A phenylalanine flanked by two glycines stands out at this site on the target, a tail assembly chaperone from Micrococcales. The binder is an antibody Fv.

Target sequence: MDLPWELDELDRLTLDARAFTIKELDLEPADYKALDDLIWARETIAALLGLVSMSYGFGLLWPGDVVKQFRELREEFDLSQEFDEFMEGQEEIRAKLAADEAAEA

Starting design: VH: QVQLVQSGAEVKKPGASVKVSCKASGYTFTNDMVNWMRQAPGQGLEWMGWIDVPFGFRKYADKFQGRVTFTLDTSISTAYMELSRLRSDDTAVYYCARQQNFFIPGAYWGQGTLVTVSS VL: DVVMTQSPLSLPVTLGQPASISCRSSQSINKINEEFQRHWYLQKPGQSPQLLIYKVSDRYSGVPDRFSGSGSGTDFTLKISRVEAEDVGVYYCMQPKKTTLTFGQGTKLEIK

Folding the sequences together gives this model.
Amino acid sequence: MDLPWELDELDRLTLDARAFTIKELDLEPADYKALDDLIWARETIAALLGLVSMSYGFGLLWPGDVVKQFRELREEFDLSQEFDEFMEGQEEIRAKLAADEAAEA
Amino acid sequence: QVQLVQSGAEVKKPGASVKVSCKASGYTFTNDMVNWMRQAPGQGLEWMGWIDVPFGFRKYADKFQGRVTFTLDTSISTAYMELSRLRSDDTAVYYCARQQNFFIPGAYWGQGTLVTVSS
Amino acid sequence: DVVMTQSPLSLPVTLGQPASISCRSSQSINKINEEFQRHWYLQKPGQSPQLLIYKVSDRYSGVPDRFSGSGSGTDFTLKISRVEAEDVGVYYCMQPKKTTLTFGQGTKLEIK
């Protein structure tokens, strides 16, 4: 996704989470149009939190480097509470996936 | 107690549009997804798509792409499905269903809305 | 696109006898949790579908233990150990794959 402005850390995090989500869910452009509309409108925090919501709704574990990006910027963008809620969701997903693997074995 | 209540039955002519409502209660509407299904008379269940309530992200099944629109009014905890350019083979019962998470899909369904398309 | 094929499509059963319904997915699944995302619904006459079994074998709340699910890979099965009159209806298997949902054609269970 090519944007006409210089990307900051929040933009890069959001685009990385977007790329992961599109790939993991095999989304087509029509499926994520609402997300891209937010990014083009510079509503980048709303787009990021939408991707967080999708991670919980579809049981996606974000890559460690993307989680690290979010952790590192949380204070600068006043997102510490949102990051904590995201991590609780990621830990719940991880625990449920581990329980399913144990029951399968 | 979780409940999804749909709007009443509708009779439409070919070429018209229909908009079905699905009002949620007993849970936090803004945290979940809503799936839409339909069932033609004597036929099986057919998935139409979903809408993500927090941010309004949408997925439409290929068959309905271009004719269906999902919308929300979060102030009254209501999801809507609008189907345009109706044909007689769109006659069906339309259902909404709550999806809380990927482990327990569609445990709570609306009562269904019969849409009849006839000339 | 995933195709879910149920067998049989019509299932007349004598009260008190066992019943078995098969479902086959057209696609092999690469991820373990996607493989276990297999669900069964019952639609009783005049009612909305109700969840019976999720994650292949887990009974939903209030579902009698005469219902059981099993399977692996592309094949999974719903069994009823002793059919009762209240079990009449159409049974659907369902598989979510990423963001899409696919239902089987349905199996109509009737009492002989």

Every structure here, and every gain, loss or tie, is computed rather than measured. Binder residues carry H: (heavy chain) or L: (light chain) and are numbered sequentially along each chain; target residues have no prefix. Each candidate is made from the best so far, called the working design.

H:F57K replaces a CDR-H2 ring resting on Ala34, Leu35 and Met54. True or false: this candidate is predicted to bind less tightly than the starting design?

Result: True. No reliable pose emerges, and the mutation is dropped. A charged side chain probably suits this hydrophobic patch poorly.

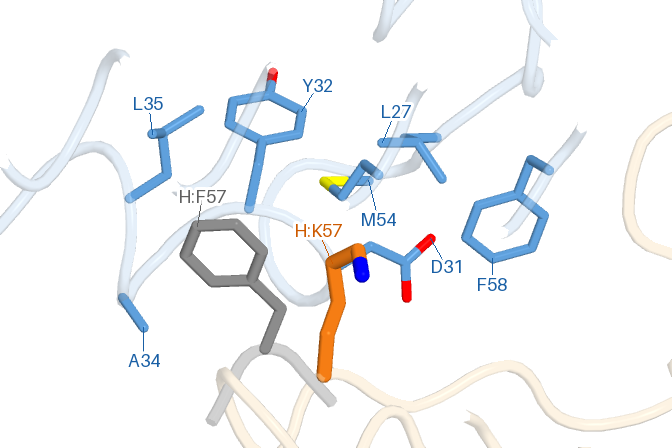
H:F57K near Ala34, Leu35 and Met54, with the old side chain gray, the new one orange and target residues blue. Throughout, dashed lines are the polar contacts of just the one model drawn; the text counts only contacts that most of the models share.

H:F102N + L:T99P changes a CDR-H3 ring touching Phe58, Gly59 and Leu97, and a CDR-L3 threonine touching Leu25 and Phe58. Would this candidate be expected to outcompete the working design?

Result: No, it would plausibly lose. Its placement is uncertain. Either the lost ring or proline's backbone constraint could be responsible.

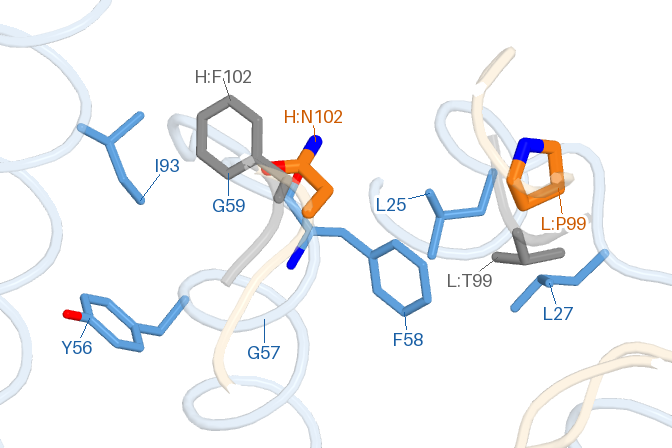
H:F102N + L:T99P with Leu25, Phe58 and Gly59.

H:K59R + L:K98L alters two lysines: the first forms a salt bridge with Asp31, while the second only grazes Lys23 through Asp26 and Phe58. Does predicted affinity go up or down?

Result: Down. Without a dependable pose, contacts cannot explain the loss or assign it to either mutation.

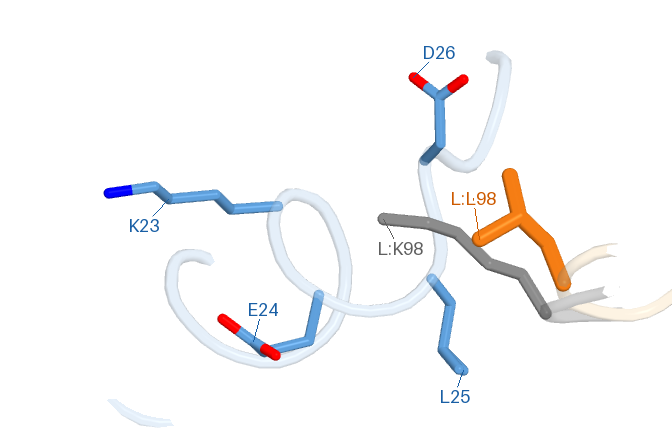
L:K98L beside Lys23, Glu24, Leu25 and Asp26.

H:F55R replaces a CDR-H2 ring lying against Ala46, Leu49 and Gly50. Is the computed effect enhancing, neutral or detrimental?

Result: Neutral, so phenylalanine stays. Arginine touches Gly50 and hydrogen-bonds to Ser53. H:Asp52 also bonds to Ser53, H:Gly56 makes a backbone bond with Leu35, and H:Phe57 reaches Leu27. These gains may offset the lost packing.

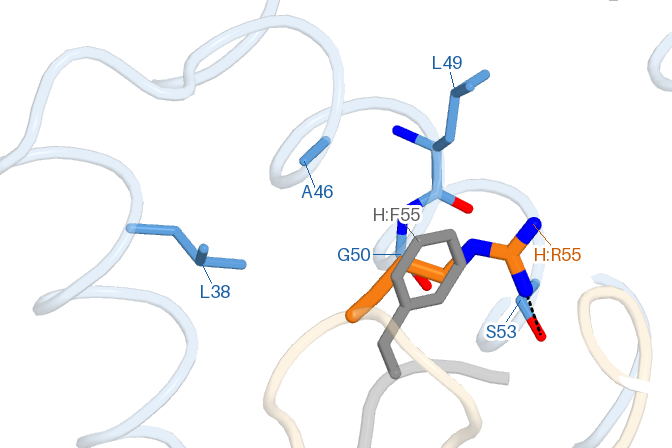
H:F55R with Ala46, Leu49, Gly50 and Ser53.

H:M33F changes a CDR-H1 methionine that touches Phe58. Is this candidate predicted to bind less or more avidly than the working design?

Result: More avidly, and it becomes the working design. The ring keeps Phe58 and adds Met54 and Gly57, probably covering this nonpolar surface more fully.

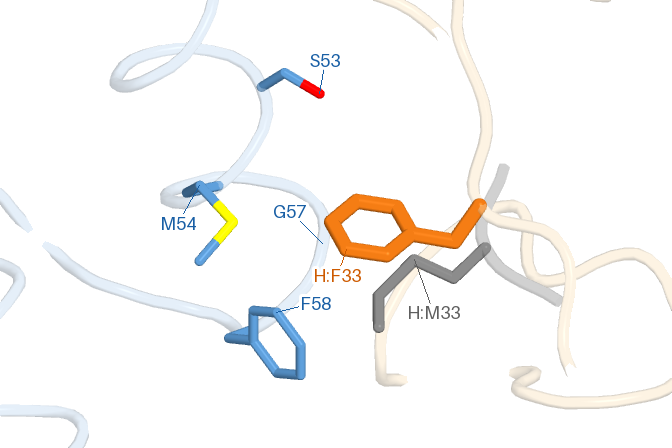
H:M33F with Met54, Gly57 and Phe58.

H:F55T shrinks a side chain now contacting Leu38, Ala46, Leu49 and Gly50. Is it correct to expect this candidate to outperform the working design?

Result: No; predicted binding is on par, and the mutation is not kept. Threonine touches only Gly50. H:Phe102 gains Ile93 but loses its backbone bond to Gly57, and H:Trp50 loses Met54. The ring at H:55 seems dispensable.

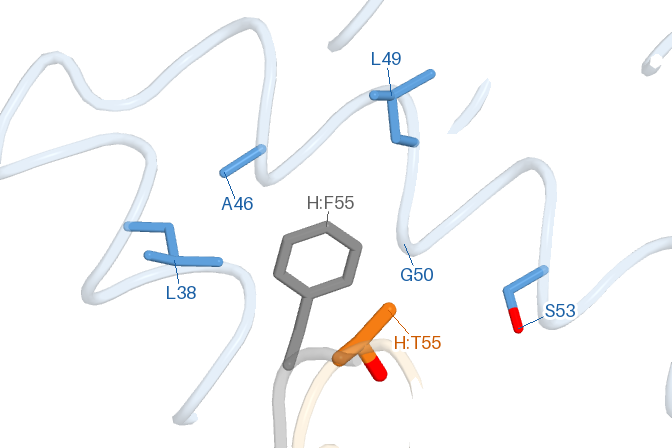
H:F55T near Leu38, Ala46, Leu49 and Gly50.

H:F33Y adds a hydroxyl to the ring on Met54, Gly57 and Phe58. True or false: modelled binding is weaker than the working design's?

Result: True. Tyrosine keeps Gly57 and Phe58, but both it and H:Trp50 lose Met54. The hydroxyl may fit poorly in this closely packed spot.

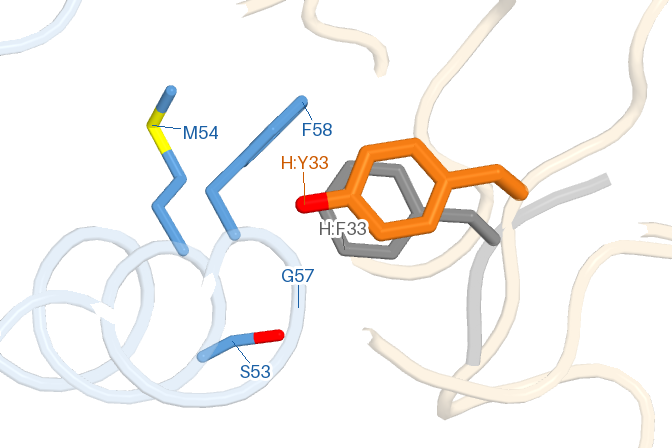
H:F33Y beside Met54, Gly57 and Phe58.

H:F57V + H:F102W replaces two rings. The first contacts Ala34, Leu35, Gly50 and Met54; the second touches Phe58 and Gly59, its backbone bonded to Gly57. Would this candidate be predicted to outcompete the working design?

Result: No, it would likely lose. Valine touches only Tyr32 and Met54, and H:Trp50 loses Met54. Tryptophan preserves the old contacts and adds Leu97. Valine is the likelier cause, though the pair cannot establish that.

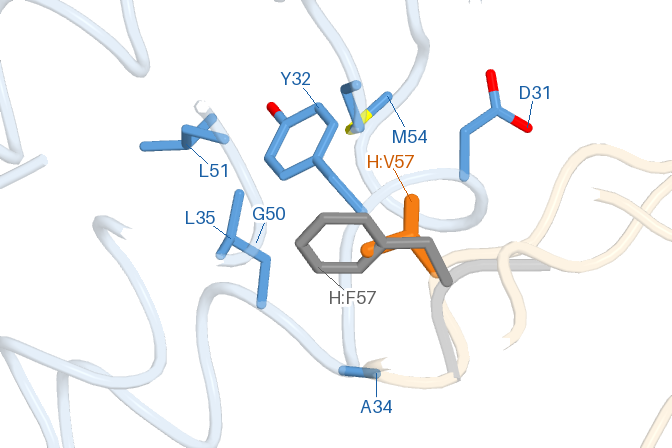
H:F57V with Tyr32, Ala34, Leu35 and Met54.

H:F103Y adds a hydroxyl to a CDR-H3 ring against Ile93 and Lys96. In your opinion, does it push predicted affinity up or down?

Result: Up, by a large margin, and it is carried forward. Tyrosine stays on Lys96 and hydrogen-bonds to Glu92, while H:Phe102 gains Ile93 and Lys96. This hydroxyl probably helps because a carboxylate is there to accept its hydrogen bond.

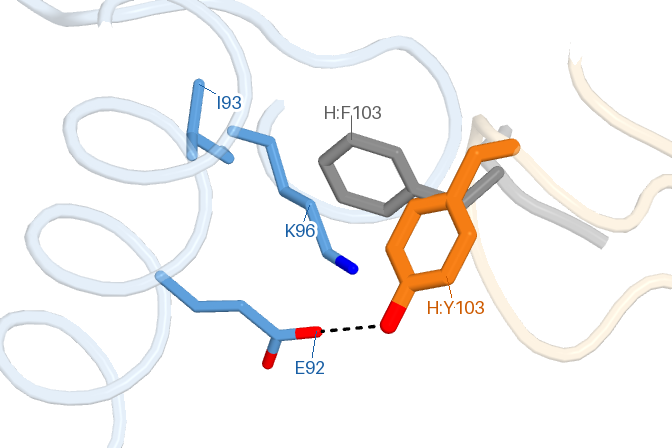
H:F103Y with Glu92, Ile93 and Lys96.

L:N33V replaces a CDR-L1 asparagine touching Leu97. How would you classify its predicted effect: enhancing, neutral or detrimental?

Result: Strongly detrimental. Valine still touches Leu97, so the contacts leave this unexplained. Perhaps asparagine supports the loop's shape.

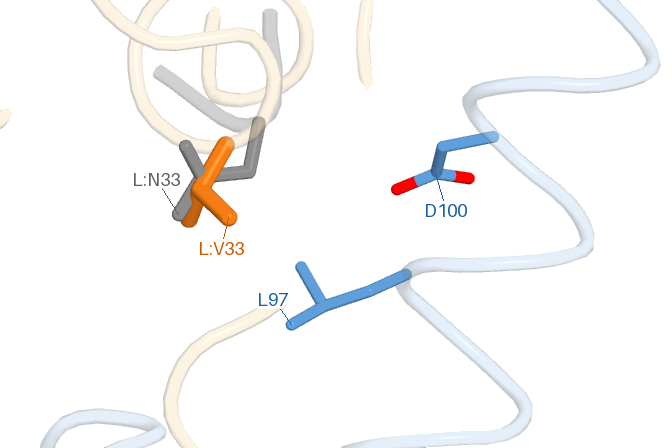
L:N33V near Leu97 and Asp100.

H:F57I swaps the ring now on Leu35 and Met54 for a branched hydrophobic side chain. Is modelled binding less or more avid than the working design's?

Result: Far less avid. Isoleucine touches Gly50 and Met54 but misses Leu35; H:Trp50 loses Met54, and H:Tyr103 loses its Glu92 bond. Hydrophobicity alone apparently cannot replace the ring's shape and reach.

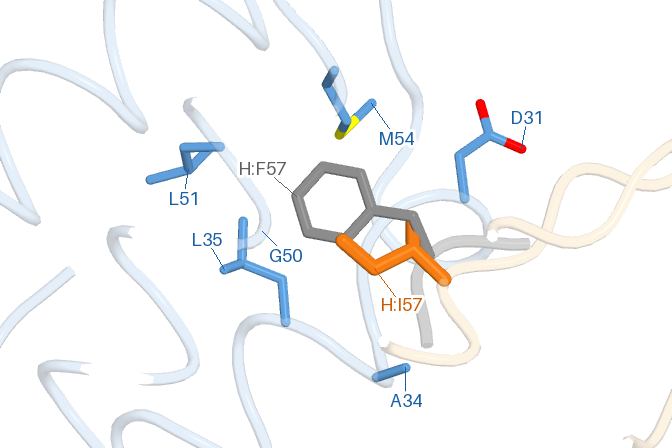
H:F57I with Leu35, Gly50 and Met54.

H:F55R + H:Q99D changes the ring on Leu49, Gly50 and Ser53, and a CDR-H3 glutamine hydrogen-bonded to the Gly57 backbone. Is it correct that this candidate beats the working design in predicted binding?

Result: No, it falls far short. Arginine keeps Leu49 and Gly50, but aspartate makes no lasting contact. H:Trp50 loses Met54 and H:Tyr103 its Glu92 bond, although L:Lys55 also moves clear of like-charged Lys96. H:F55R alone is neutral in an earlier background, so suspicion falls on aspartate, whose shorter side chain cannot donate a hydrogen bond.

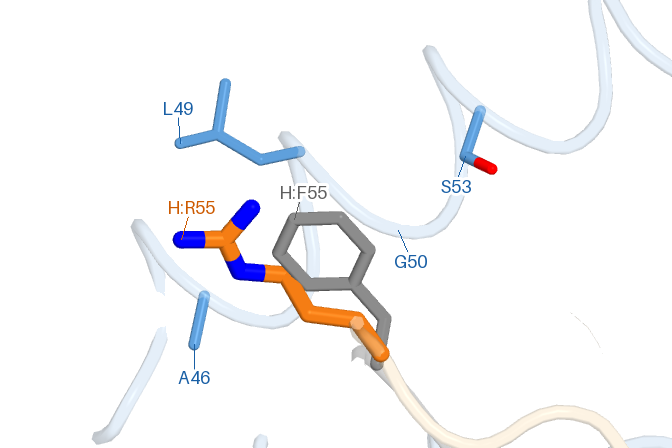
H:F55R beside Leu49, Gly50 and Ser53.

H:D52L + H:P54S replaces a CDR-H2 aspartate hydrogen-bonded to Ser53 and a proline with no stable target contact. True or false: this candidate is predicted to bind less tightly than the working design?

Result: False; predicted binding is far tighter, and both mutations are kept. Leucine lies against Gly50, Ser53 and Met54, serine makes no consistent contact, and H:Phe55 loses Ser53. Nonpolar packing may outweigh the lost bond, though removing proline could also relax the loop.

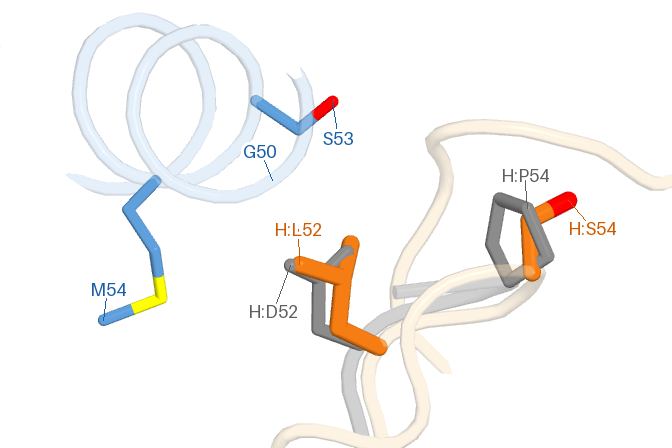
H:D52L + H:P54S with Gly50, Ser53 and Met54.

L:T99S removes a methyl group from the threonine on Leu25 and Phe58. Would you expect it to outcompete the working design?

Result: Plausibly not; they look evenly matched, and threonine stays. Serine trades that packing for a hydrogen bond to the Leu25 backbone. L:Ile32 gains Glu101, while L:Lys98 loses its bond to the Glu24 backbone. The changes may cancel.

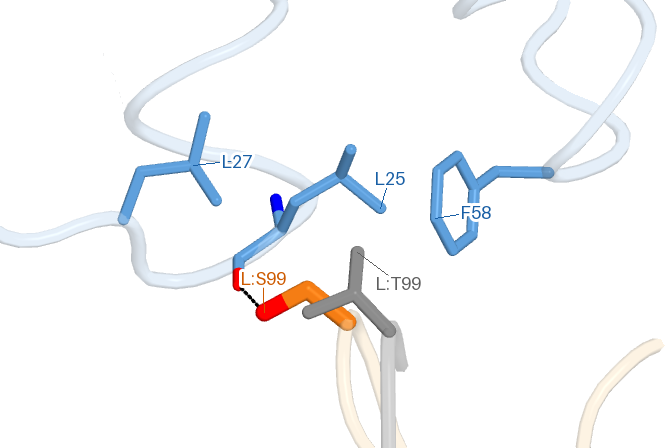
L:T99S with Leu25, Leu27 and Phe58.

H:F57V, on its own, replaces a ring now spanning Ala34, Leu35, Leu38, Gly50 and Met54. Does computed affinity move up or down?

Result: Far down. Valine retains only Leu35, and H:Trp50 again loses Met54, although L:Lys98 gains Asp26. Valine seems too small to bridge this patch.

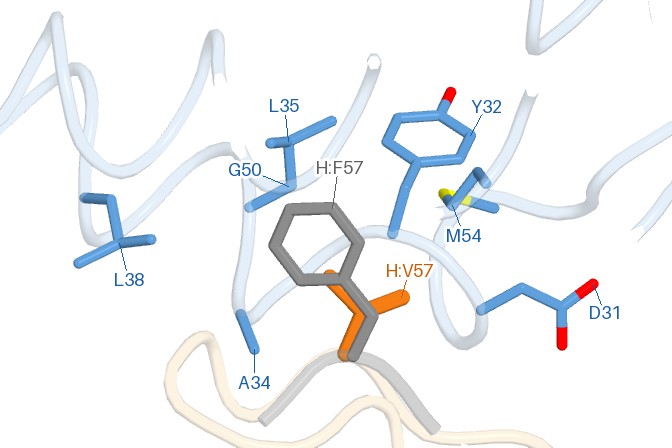
H:F57V with Ala34, Leu35, Leu38 and Met54.

H:F55H substitutes a more polar ring for the one on Ala46, Leu49 and Gly50. Is the modelled effect enhancing, neutral or detrimental?

Result: Neutral, leaving the working design unchanged. Histidine keeps those contacts and hydrogen-bonds to the Ala46 backbone. That bond may merely repay the cost of shedding water.

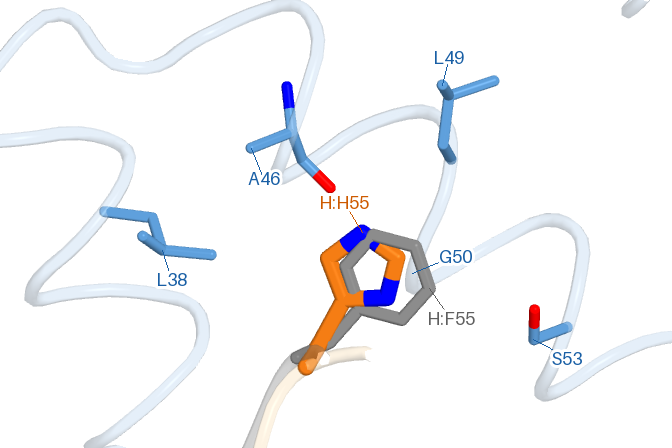
H:F55H near Ala46, Leu49 and Gly50.

H:L52D restores aspartate where leucine touches Gly50, Ser53 and Met54, leaving H:Ser54 in place. Is it correct to predict that it outperforms the working design?

Result: No, predicted binding is far weaker. Aspartate only brushes those residues, and H:Phe57 loses Leu38. This isolates leucine's importance, probably as a packing partner; serine's own contribution remains unknown.

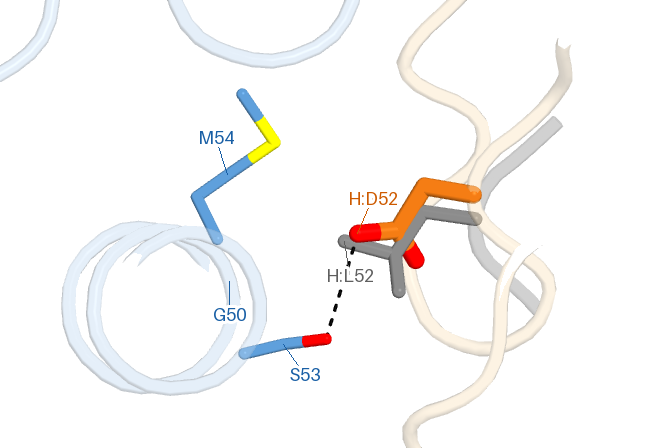
H:L52D with Gly50, Ser53 and Met54.

The best design carries H:M33F + H:D52L + H:P54S + H:F103Y. It is predicted to bind far better than the start, with a confidently modelled interface.

Final design: VH: QVQLVQSGAEVKKPGASVKVSCKASGYTFTNDFVNWMRQAPGQGLEWMGWILVSFGFRKYADKFQGRVTFTLDTSISTAYMELSRLRSDDTAVYYCARQQNFYIPGAYWGQGTLVTVSS VL: DVVMTQSPLSLPVTLGQPASISCRSSQSINKINEEFQRHWYLQKPGQSPQLLIYKVSDRYSGVPDRFSGSGSGTDFTLKISRVEAEDVGVYYCMQPKKTTLTFGQGTKLEIK

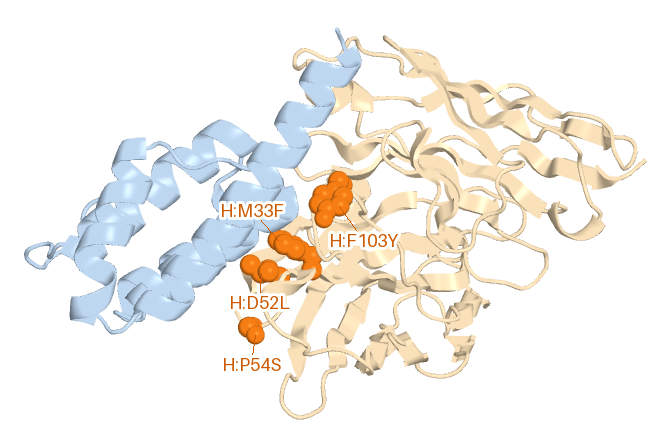
The final complex, with the target pale blue, the binder pale orange and side chains that differ from the start as orange spheres.

The predictions favor a hydrophobic core around the target's Gly50, Met54 and Phe58, built from H:Phe33, H:Trp50, H:Leu52 and H:Phe57, the last also reaching Ala34, Leu35 and Leu38. Beside it, they favor polar groups with partners: H:Tyr103 for Glu92 and probably H:Gln99 for the Gly57 backbone.

H:Phe102 links Phe58 to Ile93, Lys96 and Leu97, while H:Lys59, L:Lys31 and L:Lys55 pair with Asp31, Glu24 and Asp100, respectively. No candidate isolates these residues or H:Trp50. H:55 tolerates varied side chains, and L:99 accepts serine.

The predictions disfavor lysine, valine or isoleucine at H:57, tyrosine at H:33, valine at L:33, and aspartate at H:52 and probably at H:99.